The target is Immunity protein 8 from Neisseriaceae, possibly a single domain of it.

Target sequence: MAKAIEIISPNEIYSDLIFKDPVPPHTIEYKMINLELKAINLYDCAFEDFVPEIKDNFCVGIDLDIGTDDSDAADIFSVRICSPKWILHNCFQNQRVKWGAGMMIMNEFNHSVIKSEIEKILKECSKETWEKSLTYLLRFFSWEFEDYQC

Starting binder sequence: MSELERELLEFRREAREAYFRSGIIPEELKRKHEALAEKMRAGKMDKEFAEEQYQVVYQMMAYIRERGDGFELYLALREIKNVLWRLGKDA

Here is the predicted structure of the unmutated complex.
């Protein structure tokens, strides 16, 4: 029996009374949603201020606020940005194999390249619905609610 | 400092206290969160203040997420963070 990924939107959890939408949905409209990168976050500094000590030897986790261009709502997604040198020196101490899930691998740290690549991925993940777009996003990113699916 | 800004700071303080007490949002705090979010959606806030508060609320959420033990409070903070993003953009 196939298990469906349970999807939680921010509005579903607190908005029993807010989601009375007067406009009925159209089931055959071929309108793609437009995923939008609202912010890139780091725990202890602004993304624009982060500089690795060594430009080609780093691994930094980032959080992405991703939503749609017609709403202020966003879900948090996570990815690690790692250089090949860092992976070589740090991932094979106690293991022979490293699966690359949740990694963006780049040789040299660069803010604009990171942002541009993420925005390119978001275009490719933009589908007819949030739920479908989410299934594509999960190929690249961890989703803030995936640990609450039980 | 505006009344809205003071209400946000008080909510943040109460949220932190509720988290460390039990991780469960008291019903009164839940009502305050809903009222605050509605006022924030209808109001305005200083751009720099909204951006600073966005980062602080994000940090609180990241702290809770790593521990996995405050889901209701996490969701309340998340709504506030999303409205702060808009307030910082609109200012």
């Amino acid at each position: 029996m196939a298990k469906a990924i349970e999807i939680i939107s921010p509005n579903e959890i607190y908005s029993d009374l807010i989601f009375k939408d007067p406009v009925p949905p159209h089931t055959i409209e071929y309108k793609m949603i437009n995923l939008e990168l609202k912010a890139i976050n780091l725990y202890d500094c602004a993304f624009e201020d982060f500089v690795p000590e060594i430009k080609d030897n780093f691994c930094v986790g980032i959080d992405l606020d991703i939503g749609t261009d017609d709403s202020d709502a966003a879900d948090i997604f996570s990815v690690r940005i790692c250089s090949p040198k860092w992976i070589l020196h740090n991932c094979f101490q106690n293991q022979r194999v490293k699966w690359g899930a949740g990694m963006m691998i780049m040789n040299e740290f660069n803010h604009s390249v990171i942002k541009s690549e993420i925005e390119k991925i978001l275009k490719e993940c933009s589908k007819e619905t949030w739920e479908k777009s989410l299934t594509y996003l999960l190929r690249f990113f961890s989703w803030e609610f995936e640990d609450y699916q039980c | 400092m505006s009344e809205l800004e003071r209400e946000l700071l008080e909510f943040r303080r109460e949220a932190r206290e509720a988290y460390f007490r039990s991780g469960i949002i008291p019903e009164e705090l839940k009502r305050k969160h809903e009222a605050l979010a509605e006022k924030m959606r209808a109001g305005k806030m200083d751009k720099e203040f909204a951006e600073e508060q966005y980062q602080v609320v994000y940090q609180m959420m990241a702290y809770i997420r790593e521990r996995g033990d405050g889901f209701e409070l996490y969701l309340a903070l998340r709504e506030i963070k999303n409205v702060l993003w808009r307030l910082g953009k609109d200012a």

Everything said here about structures and binding comes from computational prediction, not measurement.

The first mutant, Tyr54Asp/Tyr58Phe/Glu72Ala/Asn82His, is predicted to weaken binding greatly. In the parent sequence, binder Tyr54 hydrogen-bonds to target Asn41 and Asp65, Tyr58 to target Asp63, and Asn82 to the backbone of target Ala74, while binder Glu72 has no lasting partner. The mutant cannot be placed reliably on the target. An aspartate facing target Asp65 may be repelled, but the substitutions cannot be judged separately.

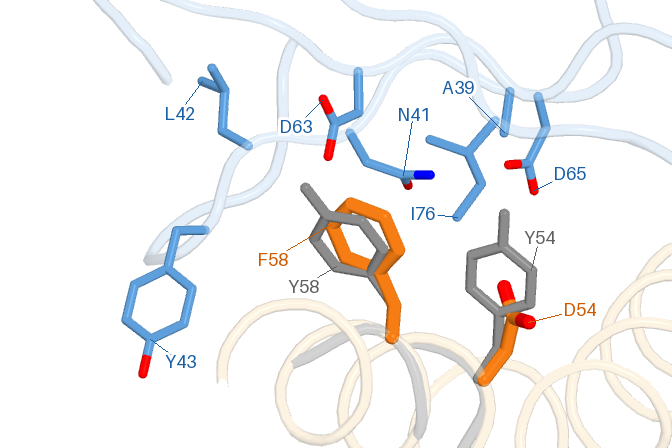
Binder Tyr54Asp and Tyr58Phe overlaid on the parent's pose near target Asn41, Asp63 and Asp65, with old side chains gray, new ones orange and target residues blue. The close-ups each come from a single predicted structure, whose polar contacts are dashed; the discussion ignores those that don't recur across predictions.

With Tyr54Phe/Ala62Tyr/Phe71Tyr/Lys81Asn, predicted affinity decreases sharply, and no dependable binding mode emerges. Binder Lys81 loses the charge behind its salt bridge to target Asp65, and Tyr54 loses the hydroxyl that bonds to the same aspartate. Binder Ala62, against target Tyr43, becomes much bulkier, and Phe71, against target Phe145 and Tyr148, becomes more polar. Any of these could contribute.

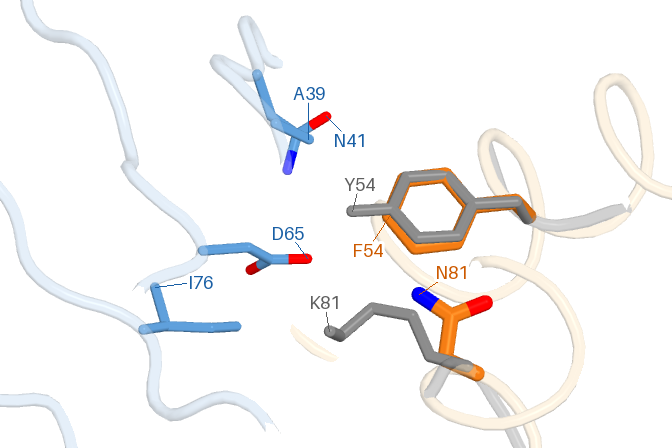
Binder Tyr54Phe and Lys81Asn overlaid on the parent's pose, with target Ala39, Asn41, Asp65 and Ile76.

Arg78Asp gives a much lower predicted affinity. Binder Arg78, on helix 4, forms salt bridges with target Asp75 and Glu144, bonds to the backbone of target Ala74 and lies against target Phe145. The mutant's placement is uncertain, probably because aspartate brings a negative charge to a site already lined with carboxylates.

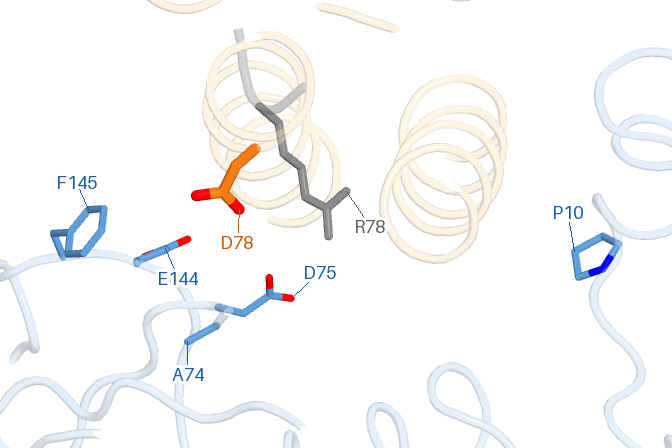
Binder Arg78Asp with target Ala74, Asp75, Glu144 and Phe145.

Trp85Glu is predicted to weaken binding severely. Further along helix 4, binder Trp85 rests against target Lys38 and Asp72 and donates a hydrogen bond to the Lys38 backbone. Glutamate offers neither the broad ring nor the donor, and may be repelled by target Asp72, which could explain why the model finds no convincing complex.

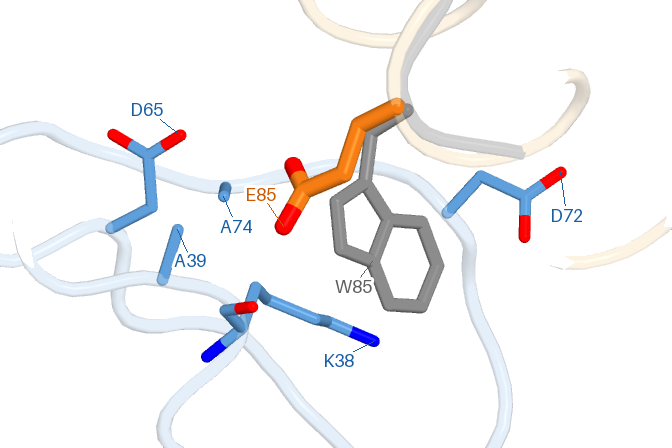
Binder Trp85Glu overlaid on the parent's pose near target Lys38, Asp65 and Asp72.

For Ala62Glu, predicted affinity is far lower and the docking is unreliable. The methyl group of binder Ala62, on helix 3, sits against target Tyr43. A longer, charged side chain may fit poorly there, and it also brings another acid near target Asp63.

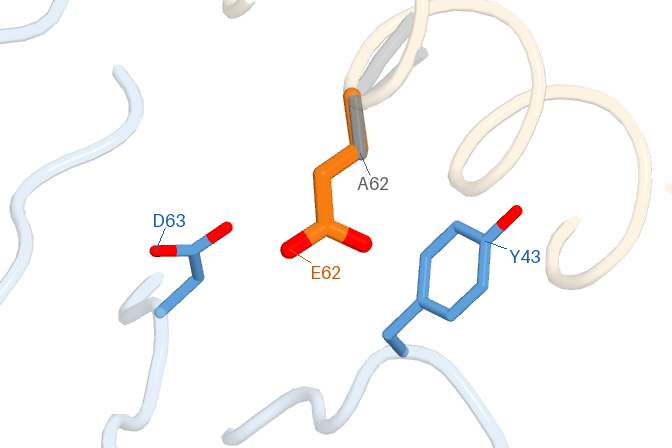
Binder Ala62Glu overlaid on the parent's pose, with target Tyr43 and Asp63.

Predicted affinity decreases steeply with Arg65Asn. Binder Arg65, a turn further along helix 3, forms a salt bridge with target Asp63, whereas the mutant has no well-defined position on the target. Asparagine is short and neutral, so it probably lacks both the reach and the charge that suit this acidic patch.

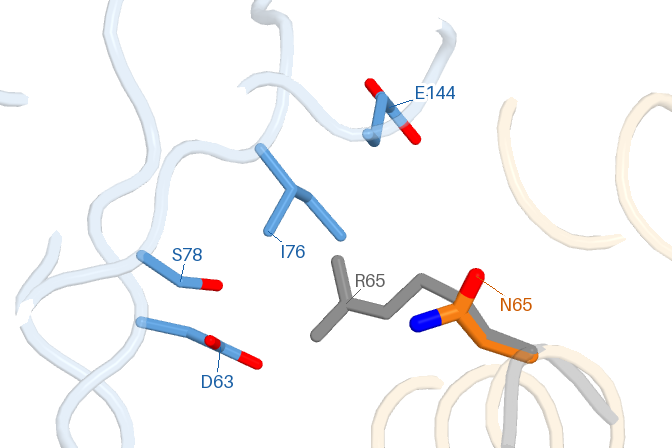
Binder Arg65Asn overlaid on the parent's pose near target Asp63, Ile76, Ser78 and Glu144.

The mutant Gln59Glu/Glu72Arg/Leu75Lys/Ala76Tyr is predicted to bind much more weakly, and its orientation is unresolved. In the parent sequence, binder Gln59 bonds to the backbone of target Tyr43 and Leu75 touches target Phe145, while binder Glu72 and Ala76 make no consistent contact. Losing the amide donor or placing a charge against the phenylalanine could each be costly, but neither is tested alone.

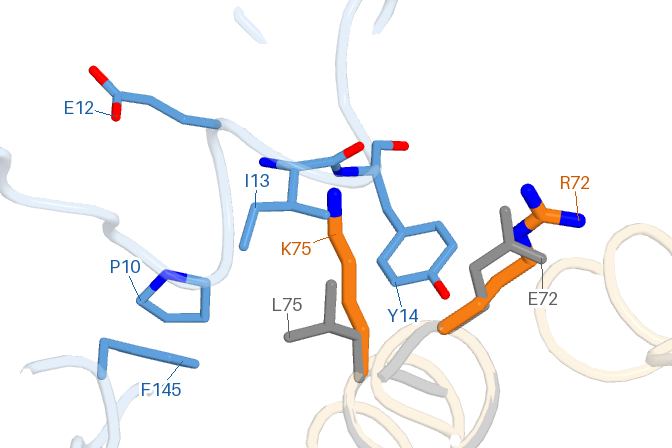
Binder Leu75Lys and Glu72Arg overlaid on the parent's pose, with target Pro10, Glu12, Ile13 and Phe145.

Tyr58Phe/Tyr63Asn/Glu72Asp/Lys81Leu brings a large decrease in predicted affinity, with no trustworthy complex. It removes the groups that let binder Tyr58 hydrogen-bond to target Asp63 and binder Lys81 pair with target Asp65. Binder Tyr63 only grazes target Tyr43, and binder Glu72 has no regular contact. Leaving the target aspartates without these partners is a plausible cause, though the effects cannot be separated.

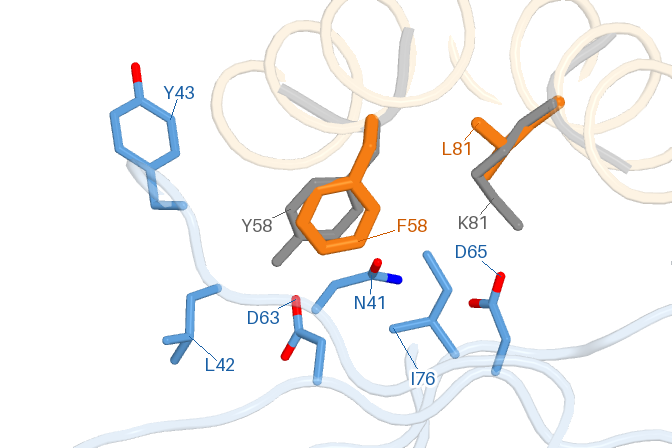
Binder Tyr58Phe and Lys81Leu overlaid on the parent's pose near target Asn41, Asp63, Asp65 and Ile76.

Asp46Glu is predicted to strengthen binding, and this mutant becomes the parent sequence. Binder position 46 lies in a loop, and neither acid stays in touch with the target. The charge is the same and the side chain is one methylene longer, so the contacts do not explain the gain.

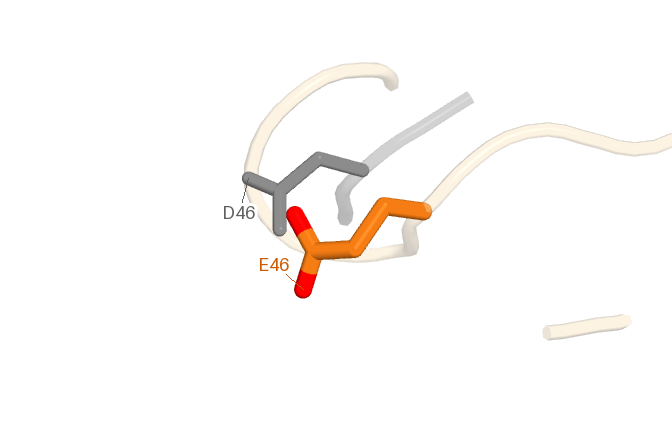
Binder Asp46Glu, with no target residue near enough to be drawn.

When Arg65Asn is made in the new parent sequence, predicted affinity is again far lower. Here binder Arg65 only brushes target Asp63, Ile76, Ser78 and Glu144, yet the mutant still cannot be docked with any certainty. The arginine's charge may matter near these acids even without a persistent salt bridge.

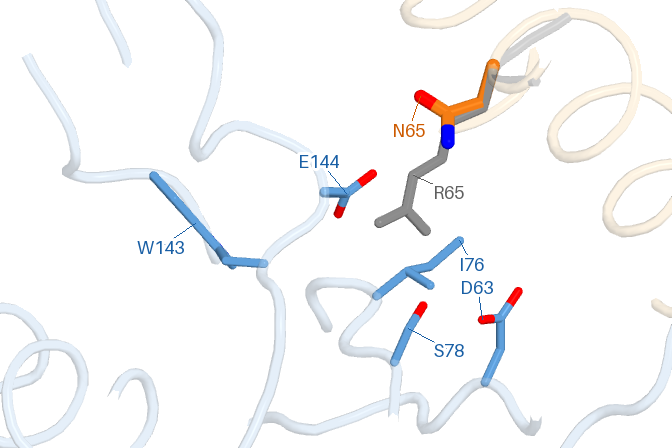
Binder Arg65Asn overlaid on the parent's pose, with target Asp63, Ile76, Ser78, Trp143 and Glu144.

Arg65His is predicted to weaken binding greatly. The binder histidine trades the arginine's light contacts for a hydrogen bond to the backbone of target Glu144, but the binder moves and its Asn82 loses the bond to the backbone of target Ala74. Together with the asparagine results, this suggests that position 65 needs a long cationic side chain, not simply a polar one.

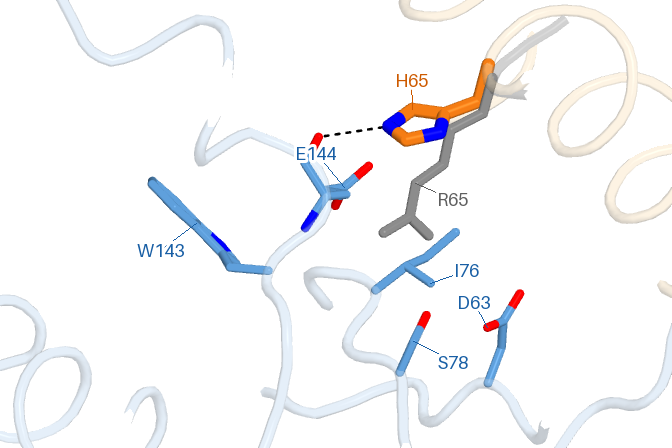
Binder Arg65His near target Asp63, Trp143 and Glu144.

With Glu79Tyr, predicted affinity decreases markedly. Binder Glu79, on helix 4, just skims target Ile13, whereas the tyrosine leans against target Ser9 and Pro10. The binder is displaced, and its Trp85 loses contact with target Asp72. The new contacts at the edge of the site apparently do not make up for the disturbance.

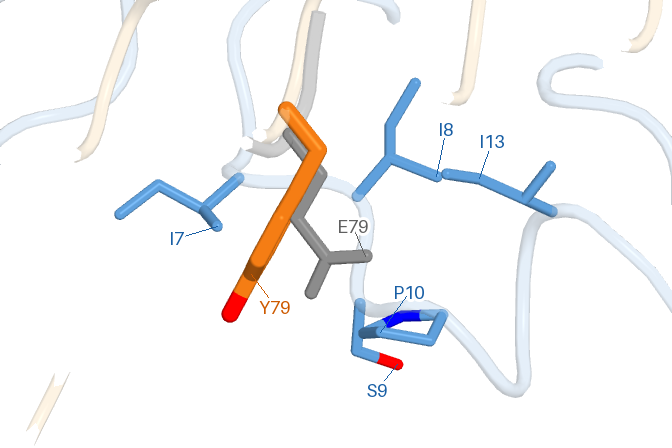
Binder Glu79Tyr with target Ser9, Pro10 and Ile13.

Tyr54Phe on its own leaves predicted affinity essentially unchanged, and the parent sequence is kept. The binder's ring still lies against target Ala39, while the hydrogen bonds to target Asn41 and Asp65 disappear and the binder repositions. The hydroxyl therefore seems dispensable here, perhaps because its bonds only repay the cost of taking it out of water. This substitution alone is unlikely to explain the second mutant's result.

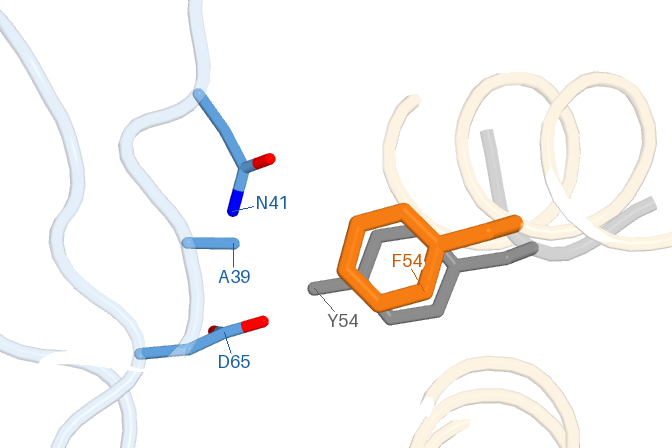
Binder Tyr54Phe with target Ala39, Asn41 and Asp65.

Predicted affinity is lower for Glu79Met. Methionine loses the binder glutamate's faint contact with target Ile13 and finds no other, which is too little to explain the decrease. Since tyrosine also lowers predicted affinity, this position may prefer a charged, water-facing side chain to a more hydrophobic one.

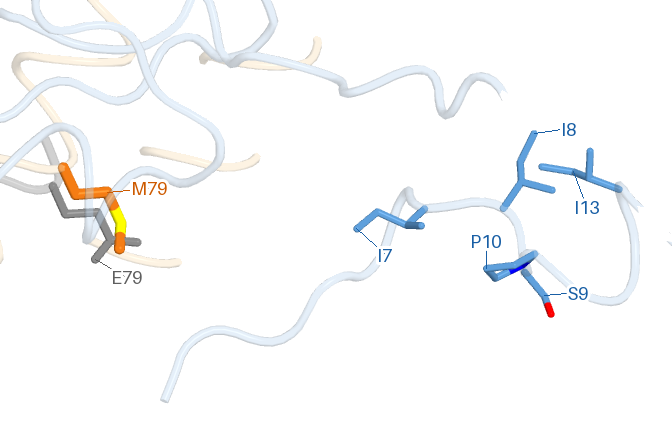
Binder Glu79Met near target Ile7, Pro10 and Ile13.

Lys30Ile/Tyr58Val/Glu72Tyr/Arg78Val is predicted to weaken binding drastically, leaving no credible arrangement on the target. Binder Lys30 makes no lasting contact, and Glu72 only glances off target Ile13. The likelier causes are the valines, which cannot reproduce the bond from binder Tyr58 to target Asp63 or those from binder Arg78 to target Ala74, Asp75 and Glu144. Valine also favors helices poorly, but no substitution is isolated here.

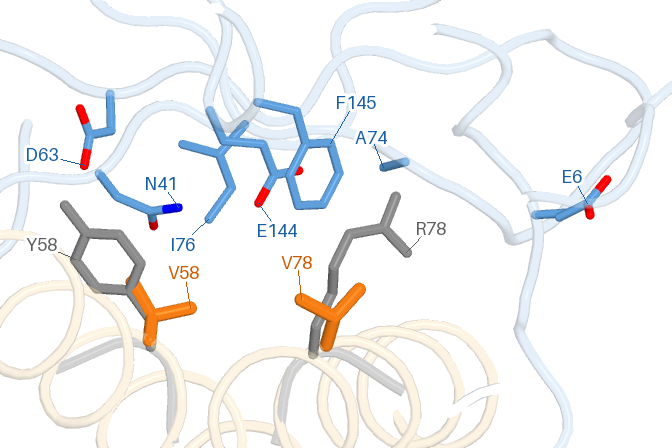
Binder Arg78Val and Tyr58Val overlaid on the parent's pose, with target Asn41, Asp63, Ala74, Glu144 and Phe145.

With Tyr58Arg, predicted affinity stays about level, and the substitution is not carried forward. Binder Tyr58 lies across target Asn41, Leu42 and Asp63 and hydrogen-bonds to the aspartate. Arginine keeps the Asn41 contact but bonds instead to the backbone of target Leu42 and Tyr43. As the binder shifts, its Gln59 loses the bond to the target Tyr43 backbone and its Lys81 leaves target Ile76. Gains and losses appear to cancel.

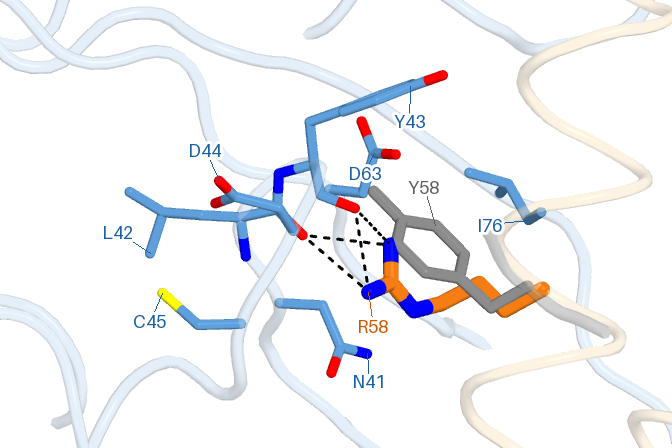
Binder Tyr58Arg with target Asn41, Leu42, Tyr43 and Asp63.

Predicted affinity increases with Arg78His, which is adopted into the parent sequence. The binder histidine keeps the bond to the target Ala74 backbone and the contact with target Phe145, and it meets target Asp75 and Glu144 through hydrogen bonds instead of salt bridges. The binder resettles, bringing its Lys81 against target Asp65 and its Asn82 against target Asp72, while its Trp85 draws away from that aspartate. Given the result with Arg78Asp, the site seems to favor a hydrogen-bond donor without requiring a full positive charge, and the compact ring may allow a closer fit.

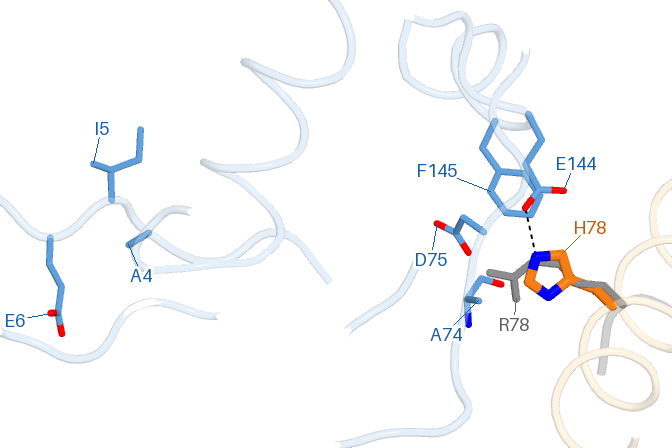
Binder Arg78His with target Ala74, Asp75, Glu144 and Phe145.

Leu8Val/Phe20Glu/Glu38Arg/Asp69Gly is predicted to strengthen binding and becomes the parent sequence. These binder positions lie in helix 1 (8 and 20), helix 2 (38) and a loop (69), and none holds a contact with the target before or after. Elsewhere, binder Arg41 gains a salt bridge to target Asp72, while binder Lys81 loses its close fit against target Asp65 but remains paired with it by charge. Replacing binder Glu38, a helical turn from Arg41, might free that arginine to face the target, but the gain cannot be assigned to any one substitution.

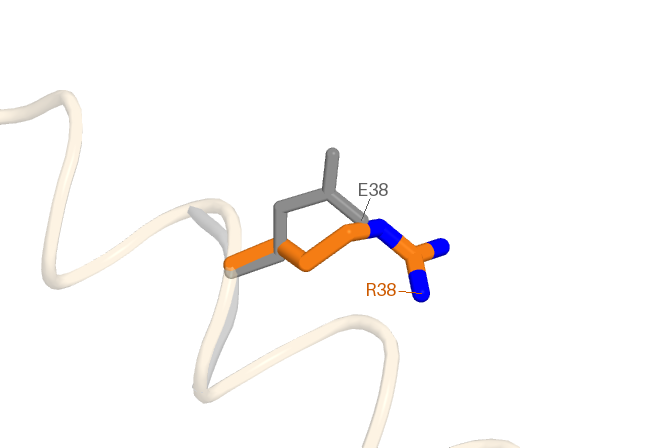
Binder Glu38Arg, with the parent overlaid on the mutant's pose and no target residue near enough to be drawn.

The best design overall is this last mutant, which differs from the start by Leu8Val/Phe20Glu/Glu38Arg/Asp46Glu/Asp69Gly/Arg78His. Its predicted affinity is far higher than that of the starting binder, and its interface is modelled with confidence.

Final binder sequence: MSELEREVLEFRREAREAYERSGIIPEELKRKHEALARKMRAGKMEKEFAEEQYQVVYQMMAYIRERGGGFELYLALHEIKNVLWRLGKDA

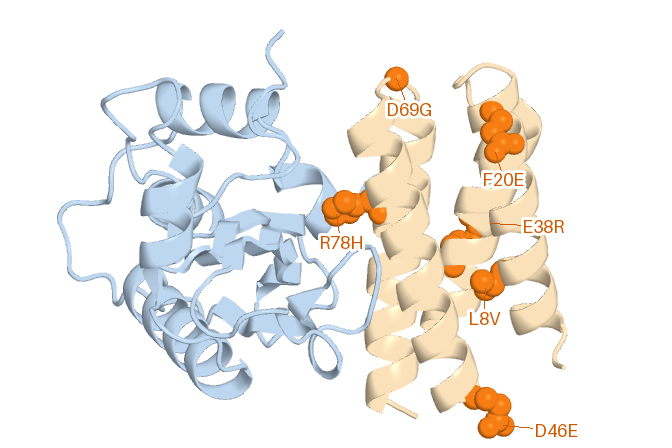
The whole final complex, with the target pale blue, the binder pale orange and side chains that differ from the start as orange spheres.

The predictions favor a binder that meets this acidic surface with cations and hydrogen-bond donors, carried mainly on helices 3 and 4. Binder position 65 does best with arginine, facing target Asp63, and position 78 with histidine, bonding to target Ala74, Asp75 and Glu144. The final model also pairs binder Lys81 with target Asp65, binder Arg41 and Arg86 with target Asp72, and binder Lys89 with target Glu36, while binder Tyr74 bonds to target Glu144 and Asn82 to the target Ala74 backbone. None of these further pairings is tested by a single substitution.

The predictions also favor close, largely nonpolar contacts between these polar ones: tryptophan at binder position 85 against target Lys38, and alanine at 62 against target Tyr43. Binder Phe71, Tyr74 and Leu75 cover target Phe145 in the final model, with Phe71 also reaching target Tyr148. There is some freedom at binder position 54, where phenylalanine matches tyrosine, and at 58, where arginine does.

The substitutions to avoid, according to the predictions, are acids at binder positions 62, 78 and 85, shorter polar replacements for binder Arg65, and more hydrophobic replacements for binder Glu79. A new contact is no guarantee of higher predicted affinity when it displaces the binder, and positions that never touch the target can still raise it.